# Side-chain replacements in a minibinder for a bacterial PIN domain

The target was a bacterial PIN domain-containing protein.

Target sequence: MRLLLDTHTAIWTLVSASTIPAEIHGIISDPENDVFVSTVSLWEIAIKFRLRGRRRMPLSAIEALNHFRRTGYGILEISAEHAIAVESLDLQHTDPFDMLILAQAVTEPLRLVTKDRKLARYSDAVISW

Starting binder sequence: SHEELELTPMKNGLTIRLNKALNLGQALKKIAEKKGDPRAIELQKIIKAIQKALGDIGGFTVADVEASEAQLDKLRAKLEAAKAALAQ

Predicted complex (target, then binder):
């Protein structure tokens, strides 16, 4: 499978691994699965680190990028097609980061890994807990 | 501290990489055993080395993580070679 971690999941794998259920960690650690993190997540981290400091966001964007790469996660860039695909999402929540990450997952496709169960109702491609 | 901020994500990232390699090694060893292939012995040694690194990781320094990563690169090369040989 080709997996896309949402921002919170990606950060938790690095700084709070016990937050991740064993089943989800097992999927991330499966040698048959390729794991990606979006450039959108790096942008979200940079904004939150700047606004809230290290106490609320434990990694800067550059620190997070370095650790994602070191862990073997691929970095998924944002395309015009990803941005346009947001228009076709019938979502009720307003988080633009989650919307763009979901649009990327649908477009590539990738299986989105997220704690947000509302996104799991949107597509069978979503892995949630 | 700077060390805590770096060391925790280094250990957690290495754990993911070690678990991936362990799962691959265990799968390849089962295939080798079913085929009667002598590579099963080498694969068991690789599995034991990975299990030791996973068991010891809580006590790793930054240098220990870096050394373990270098050893893992060598073990992964052996796993990929075994995968290719067993797929024929």
């Amino acid at each position: 499978m080709r997996l896309l971690l949402d921002t919170h999941t990606a950060i938790w794998t690095l700084v709070s691994a016990s937050t991740i259920p064993a089943e989800i960690h097992g999927i991330i650690s499966d040698p048959e699965n390729d794991v990606f993190v979006s450039t959108v997540s790096l942008w979200e981290i940079a904004i939150k680190f700047r606004l809230r400091g290290r106490r609320r966001m434990p990694l800067s964007a550059i620190e997070a990028l370095n650790h994602f790469r070191r862990t073997g996660y691929g970095i998924l860039e944002i395309s015009a097609e990803h941005a346009i695909a947001v228009e076709s999402l019938d979502l009720q929540h307003t988080d633009p980061f989650d919307m763009l990450i979901l649009a990327q997952a649908v477009t590539e496709p990738l299986r989105l890994v997220t704690k947000d169960r509302k996104l799991a109702r949107y597509s069978d491609a979503v892995i949630s807990w | 501290s700077h060390e805590e901020l770096e060391l925790t994500p280094m250990k957690n990232g290495l754990t993911i990489r070690l678990n991936k390699a362990l799962n691959l090694g265990q799968a390849l060893k089962k295939i080798a055993e079913k085929k009667g292939d002598p590579r099963a012995i080498e694969l068991q040694k690789i599995i034991k080395a990975i299990q030791k690194a996973l068991g010891d990781i809580g006590g790793f320094t930054v240098a220990d993580v870096e050394a373990s990563e270098a050893q893992l690169d060598k073990l992964r090369a052996k796993l990929e070679a075994a995968k290719a040989a067993l797929a024929q």

Every structure and binding effect described here was computed rather than measured.

## 1. T8S and N12L

Both replacements lay in the binder's first helix. T8 grazed target L14 and V15, while N12 hydrogen-bonded to the backbone of target L14 and rested against L14 and A17.

According to the prediction, this design bound far worse than the starting baseline, and it could not be placed reliably on the target. Leucine's side chain cannot hydrogen-bond, a plausible cause, although T8S may have contributed.

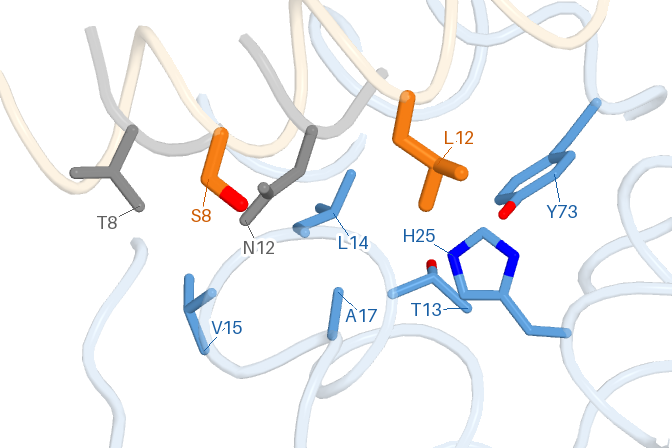
Binder N12L and T8S near target L14, V15 and A17, with old side chains gray, new ones orange and target residues blue. Throughout, dashed lines are the polar contacts of just the one model drawn; the text goes by what most predictions agree on, which may be fewer bonds.

## 2. N12I and I16F

N12 was replaced along with I16, which lay one helical turn away against target H25, I28 and T71.

The pair was expected to weaken the complex greatly, and no dependable binding arrangement emerged. Isoleucine lacks asparagine's amide and phenylalanine might have crowded its neighbours, but the effects could not be separated.

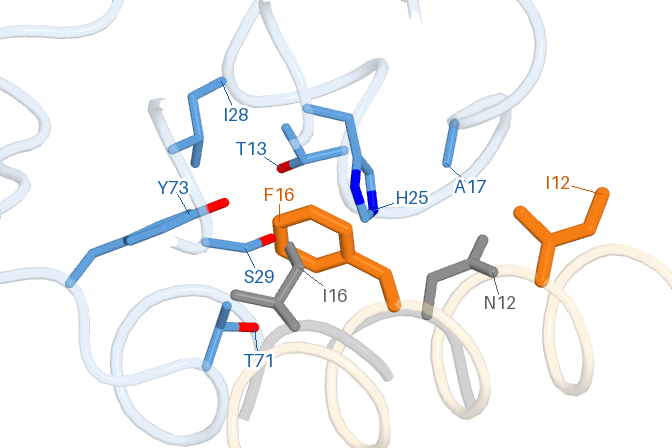
Binder I16F and N12I near target A17, H25, I28 and T71.

## 3. L5Q and R17D

In the same helix, binder L5 had no consistent target contact, and R17 leaned on target T71.

Checked in silico, the design looked like a large downgrade, with its position on the target uncertain. Aspartate is short, negative and unfavorable mid-helix, so R17D was a reasonable suspect, but L5Q could not be excluded.

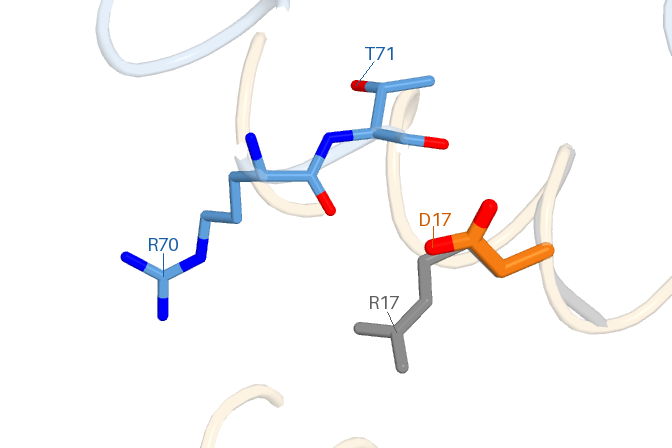
Binder R17D near target R70 and T71, with the variant superimposed on the earlier design's pose.

## 4. N12V and I16S

These replacements removed the binder amide that bonded to target L14 and shortened the side chain facing target H25, I28 and T71.

The result was a large predicted loss of affinity, without a trustworthy model of the complex. The missing hydrogen bond, the reduced nonpolar surface or both could have been responsible.

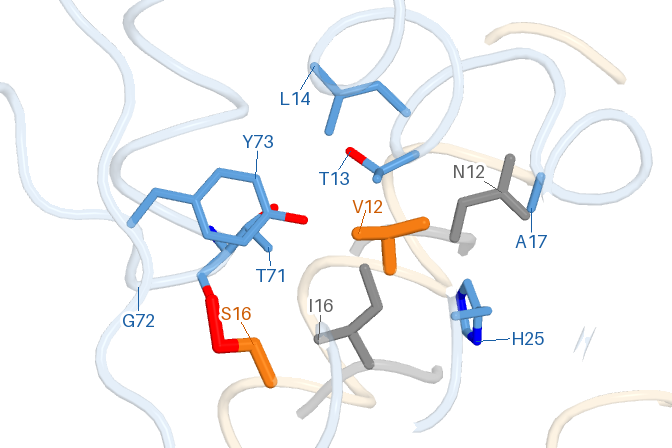
Binder N12V and I16S near target L14, A17, H25 and T71.

## 5. K20A

Farther along the first helix, binder K20 touched target S29 and D30 and hydrogen-bonded to the backbone of N33.

Next to the baseline, K20A was predicted to bind about equally well, and it was not kept. Alanine retained only the S29 contact, suggesting that lysine's other interactions had added little. Elsewhere, binder E6 gained a hydrogen bond to target H67 but approached the like-charged E63.

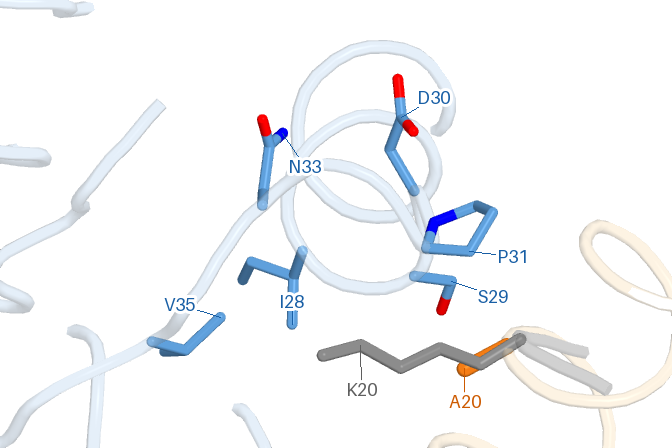
Binder K20A near target S29, D30 and N33.

## 6. K20R

The same lysine, beside target S29, D30 and N33, was exchanged for another positively charged residue.

According to the prediction, K20R bound better, and it became the baseline. Arginine stayed against S29 and hydrogen-bonded to the backbones of target I28, D30 and N33. Its broad guanidinium group probably suited this cluster of carbonyls. The new E6 contacts appeared here too, but they had brought no gain with alanine.

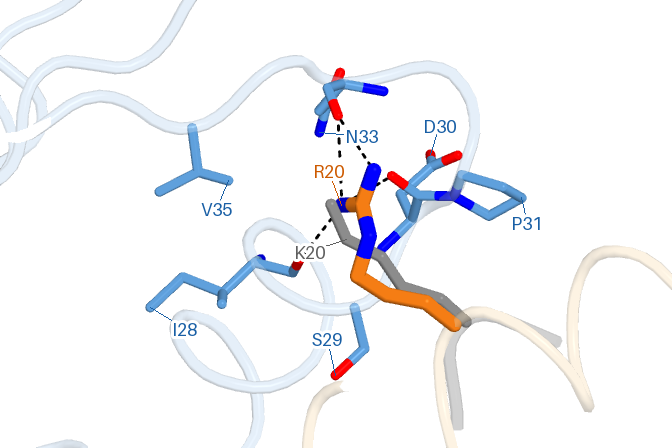
Binder K20R near target I28, S29, D30 and N33.

## 7. N23K

In the new baseline, binder N23 hydrogen-bonded to the backbone of target S29 and touched P31.

N23K was expected to leave the complex about as strong, and it was not adopted. Lysine bonded to the backbone of target G26 instead and lay along S29 and P31, while binder I16 picked up contact with target I28. The trade of backbone partners was apparently even.

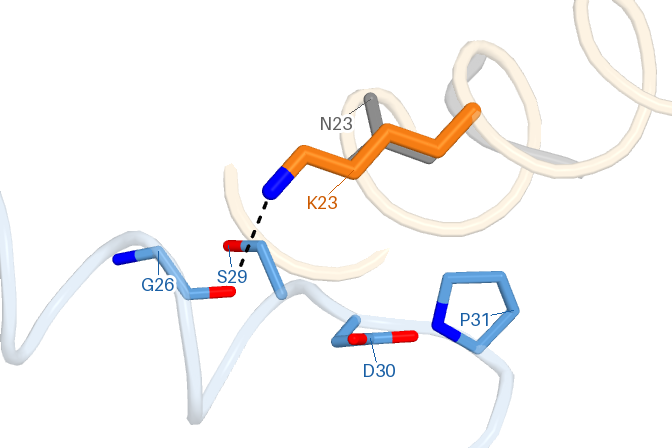
Binder N23K near target G26, S29 and P31.

## 8. R17Q

Binder R17, resting on target T71, was replaced with an uncharged polar residue.

In silico this looked like a wash, so R17 stayed. Glutamine preserved the T71 contact and added a hydrogen bond to the backbone of target R70. A positive charge therefore seemed unnecessary here.

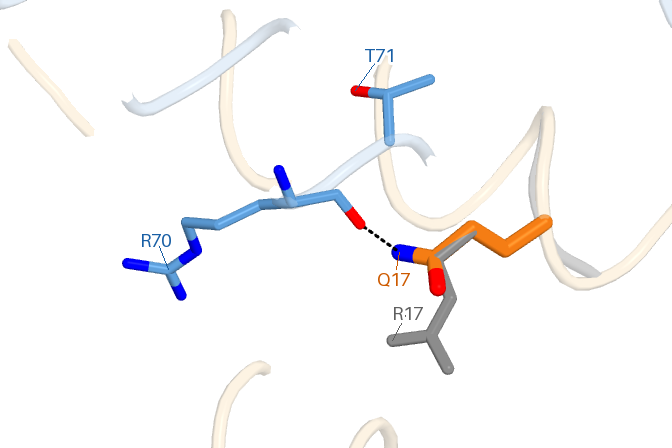
Binder R17Q near target R70 and T71.

## 9. P9I and G13S

Binder P9 sat against target L14 and H67, and G13, a turn later, only brushed L14 and T71.

The pair gave a predicted affinity gain, and both were carried forward into a new baseline. I9 touched target L14, V15, L59 and H67, S13 hydrogen-bonded to T71, and binder L5 settled against target V15. Isoleucine probably covered the nonpolar patch more fully, while serine supplied a polar partner. Removing proline and glycine may also have steadied the helix. Neither replacement was tested alone, so neither could take the credit.

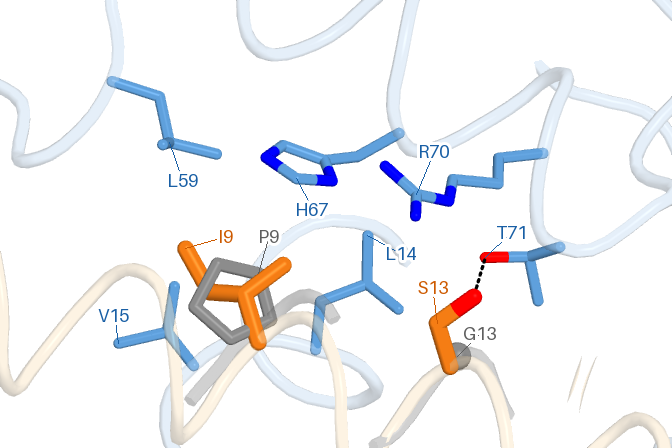
Binder P9I and G13S near target L14, V15, L59, H67 and T71.

## 10. N12F

Binder N12, still bonded to the target's L14 backbone and touching L14 and A17, was now replaced on its own.

Next to the baseline, N12F was predicted to bind far worse. The ring contacted target L14, V15 and A17, but the hydrogen bond disappeared, as did binder L5's contact with V15. Extra nonpolar surface apparently could not substitute for a small, well-placed amide.

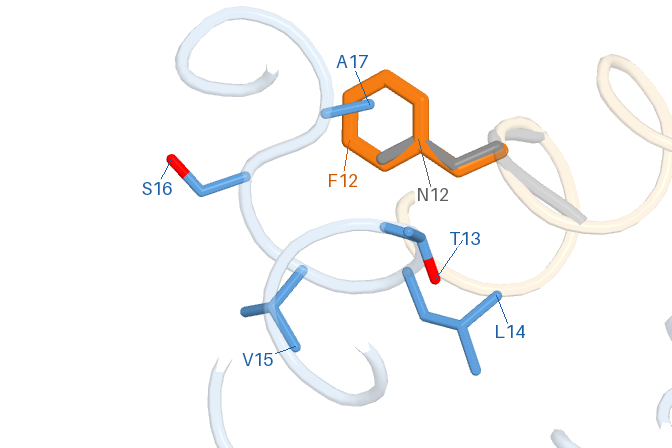
Binder N12F near target L14, V15 and A17.

## 11. N19R and R20K

Binder N19 skimmed target S29, while R20 bonded to the backbones of target I28, D30 and N33.

According to the prediction, the pair bound about as well as the baseline, which was retained. R19 only grazed target H25 and S29. K20 touched S29, D30 and P31 but kept just the N33 hydrogen bond. The contacts did not explain why reverting to lysine cost nothing evident. Either R19 compensated or arginine's advantage at position 20 depended on context.

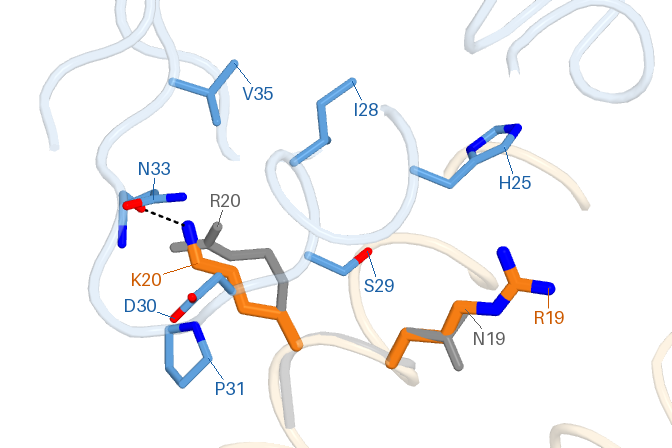
Binder R20K and N19R near target H25, S29, D30 and N33.

## 12. I16R

In this baseline, binder I16 rested against target T71.

I16R was expected to weaken the complex and was dropped. Yet arginine hydrogen-bonded to target H25, S29 and Y73 and touched I28, T71 and Y73. Those contacts alone did not account for the loss. Stripping water from a partly buried charge may have cost more than the new bonds returned.

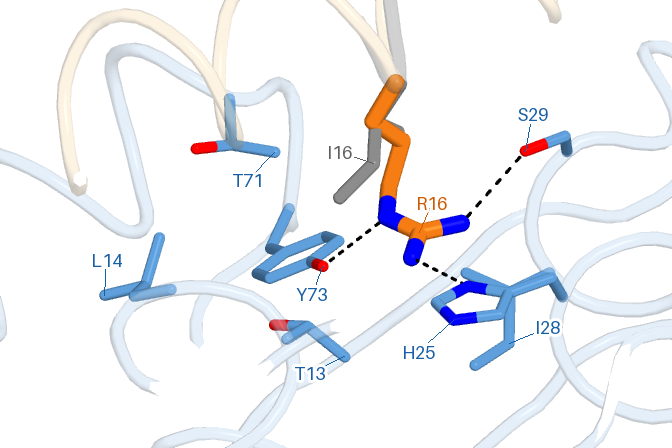
Binder I16R near target H25, I28, S29, T71 and Y73.

## 13. N12Y and S13D

These neighbouring binder residues both made hydrogen bonds, N12 to the backbone of target L14 and S13 to target T71.

The design looked like a severe downgrade in silico and had no reliable placement. Tyrosine probably shared phenylalanine's difficulty at position 12, leaving the effect of aspartate unknown.

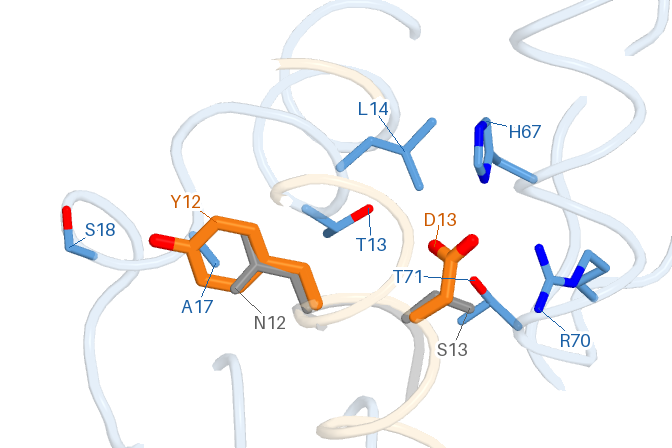
Binder N12Y and S13D near target L14, A17 and T71.

## 14. E6R

Near the start of the first helix, binder E6 hydrogen-bonded to target H67.

Reversing its charge gave roughly unchanged predicted affinity, and E6 stayed. Arginine made no lasting target contact, so the H67 bond was probably dispensable.

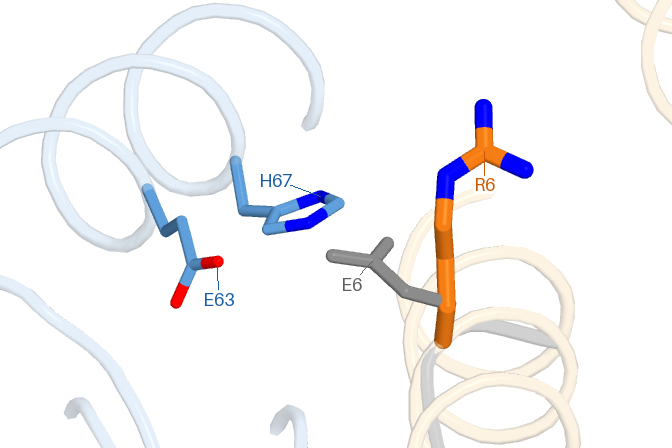
Binder E6R near target E63 and H67.

## 15. N12G and E69Y

Binder N12 held the target's L14 backbone, and E69, in the binder's third helix, formed a salt bridge with target R70.

Next to the baseline, this design was predicted to bind worse. G12 scarcely reached L14, Y69 lay against R70 without a salt bridge, and binder L5 left target V15. Binder S13 and R17 gained hydrogen bonds to the backbones of target T71 and R70, respectively, and I16 met target T13. These apparently fell short of offsetting the losses, though the blame could not be divided between the replacements.

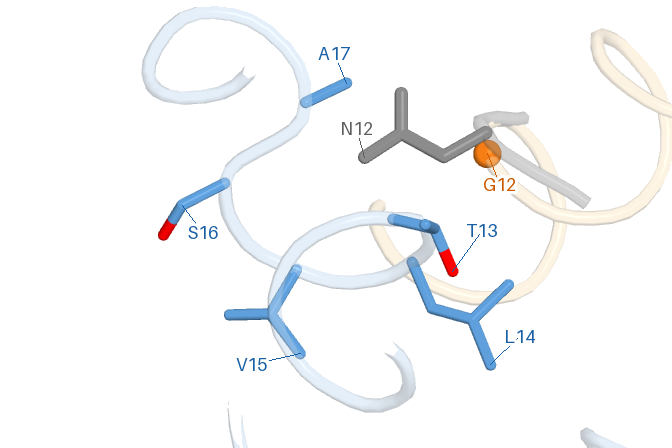
Binder N12G near target L14, V15 and A17.

## 16. E6P and N12R

Binder E6 bonded to target H67, and N12 to the backbone of target L14.

According to the prediction, this design bound far worse. P6 had no stable target contact, and R12 touched L14 and A17 without making the backbone bond. Since losing the H67 bond had been tolerated with E6R, N12R was the likelier cause, although proline could also have disturbed the helix.

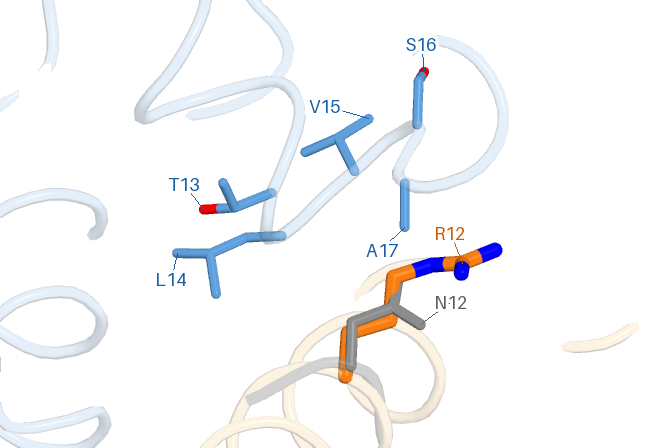
Binder N12R near target L14, V15 and A17.

## The best design and what the target wants

Design 9 was the best overall, carrying P9I, G13S and K20R. It was predicted to bind far better than the starting binder, with a confidently modelled interface.

Final binder sequence: SHEELELTIMKNSLTIRLNRALNLGQALKKIAEKKGDPRAIELQKIIKAIQKALGDIGGFTVADVEASEAQLDKLRAKLEAAKAALAQ

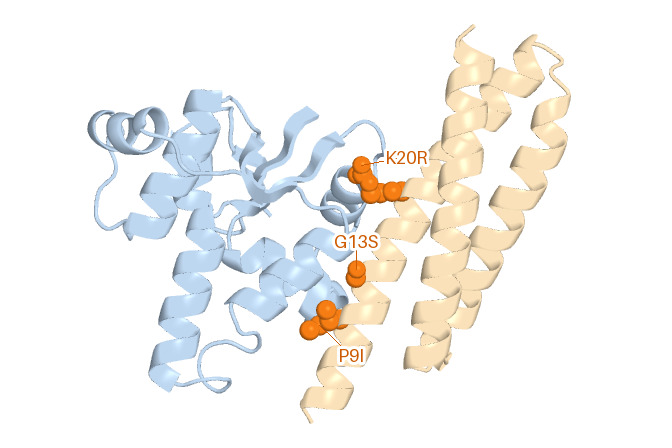
The whole final complex, with the target pale blue, the binder pale orange and side chains that differ from the start as orange spheres.

The predictions favored an interface carried mainly by the binder's first helix, with asparagine at position 12 bonding to the target's L14 backbone. Every design lacking N12 fared worse, although only N12F isolated that position.

Around it, they favored a nonpolar I9 against target L14, V15, L59 and H67, together with a small polar S13 bonding to T71. Position 16 did best as isoleucine beside target T71. Arginine at position 20 suited the backbone of target I28, D30 and N33, though lysine matched it when paired with R19.

Binder positions 6, 17 and 23 each tolerated a different polar side chain. The salt bridge from binder E69 to target R70 was never tested alone, nor were the contacts of binder H2 with target R54, L5 with V15 and P58, or L24 with P31.

The predictions argued most clearly against giving up N12, especially for a bulky side chain, and against putting arginine at position 16, even though it offered more hydrogen bonds.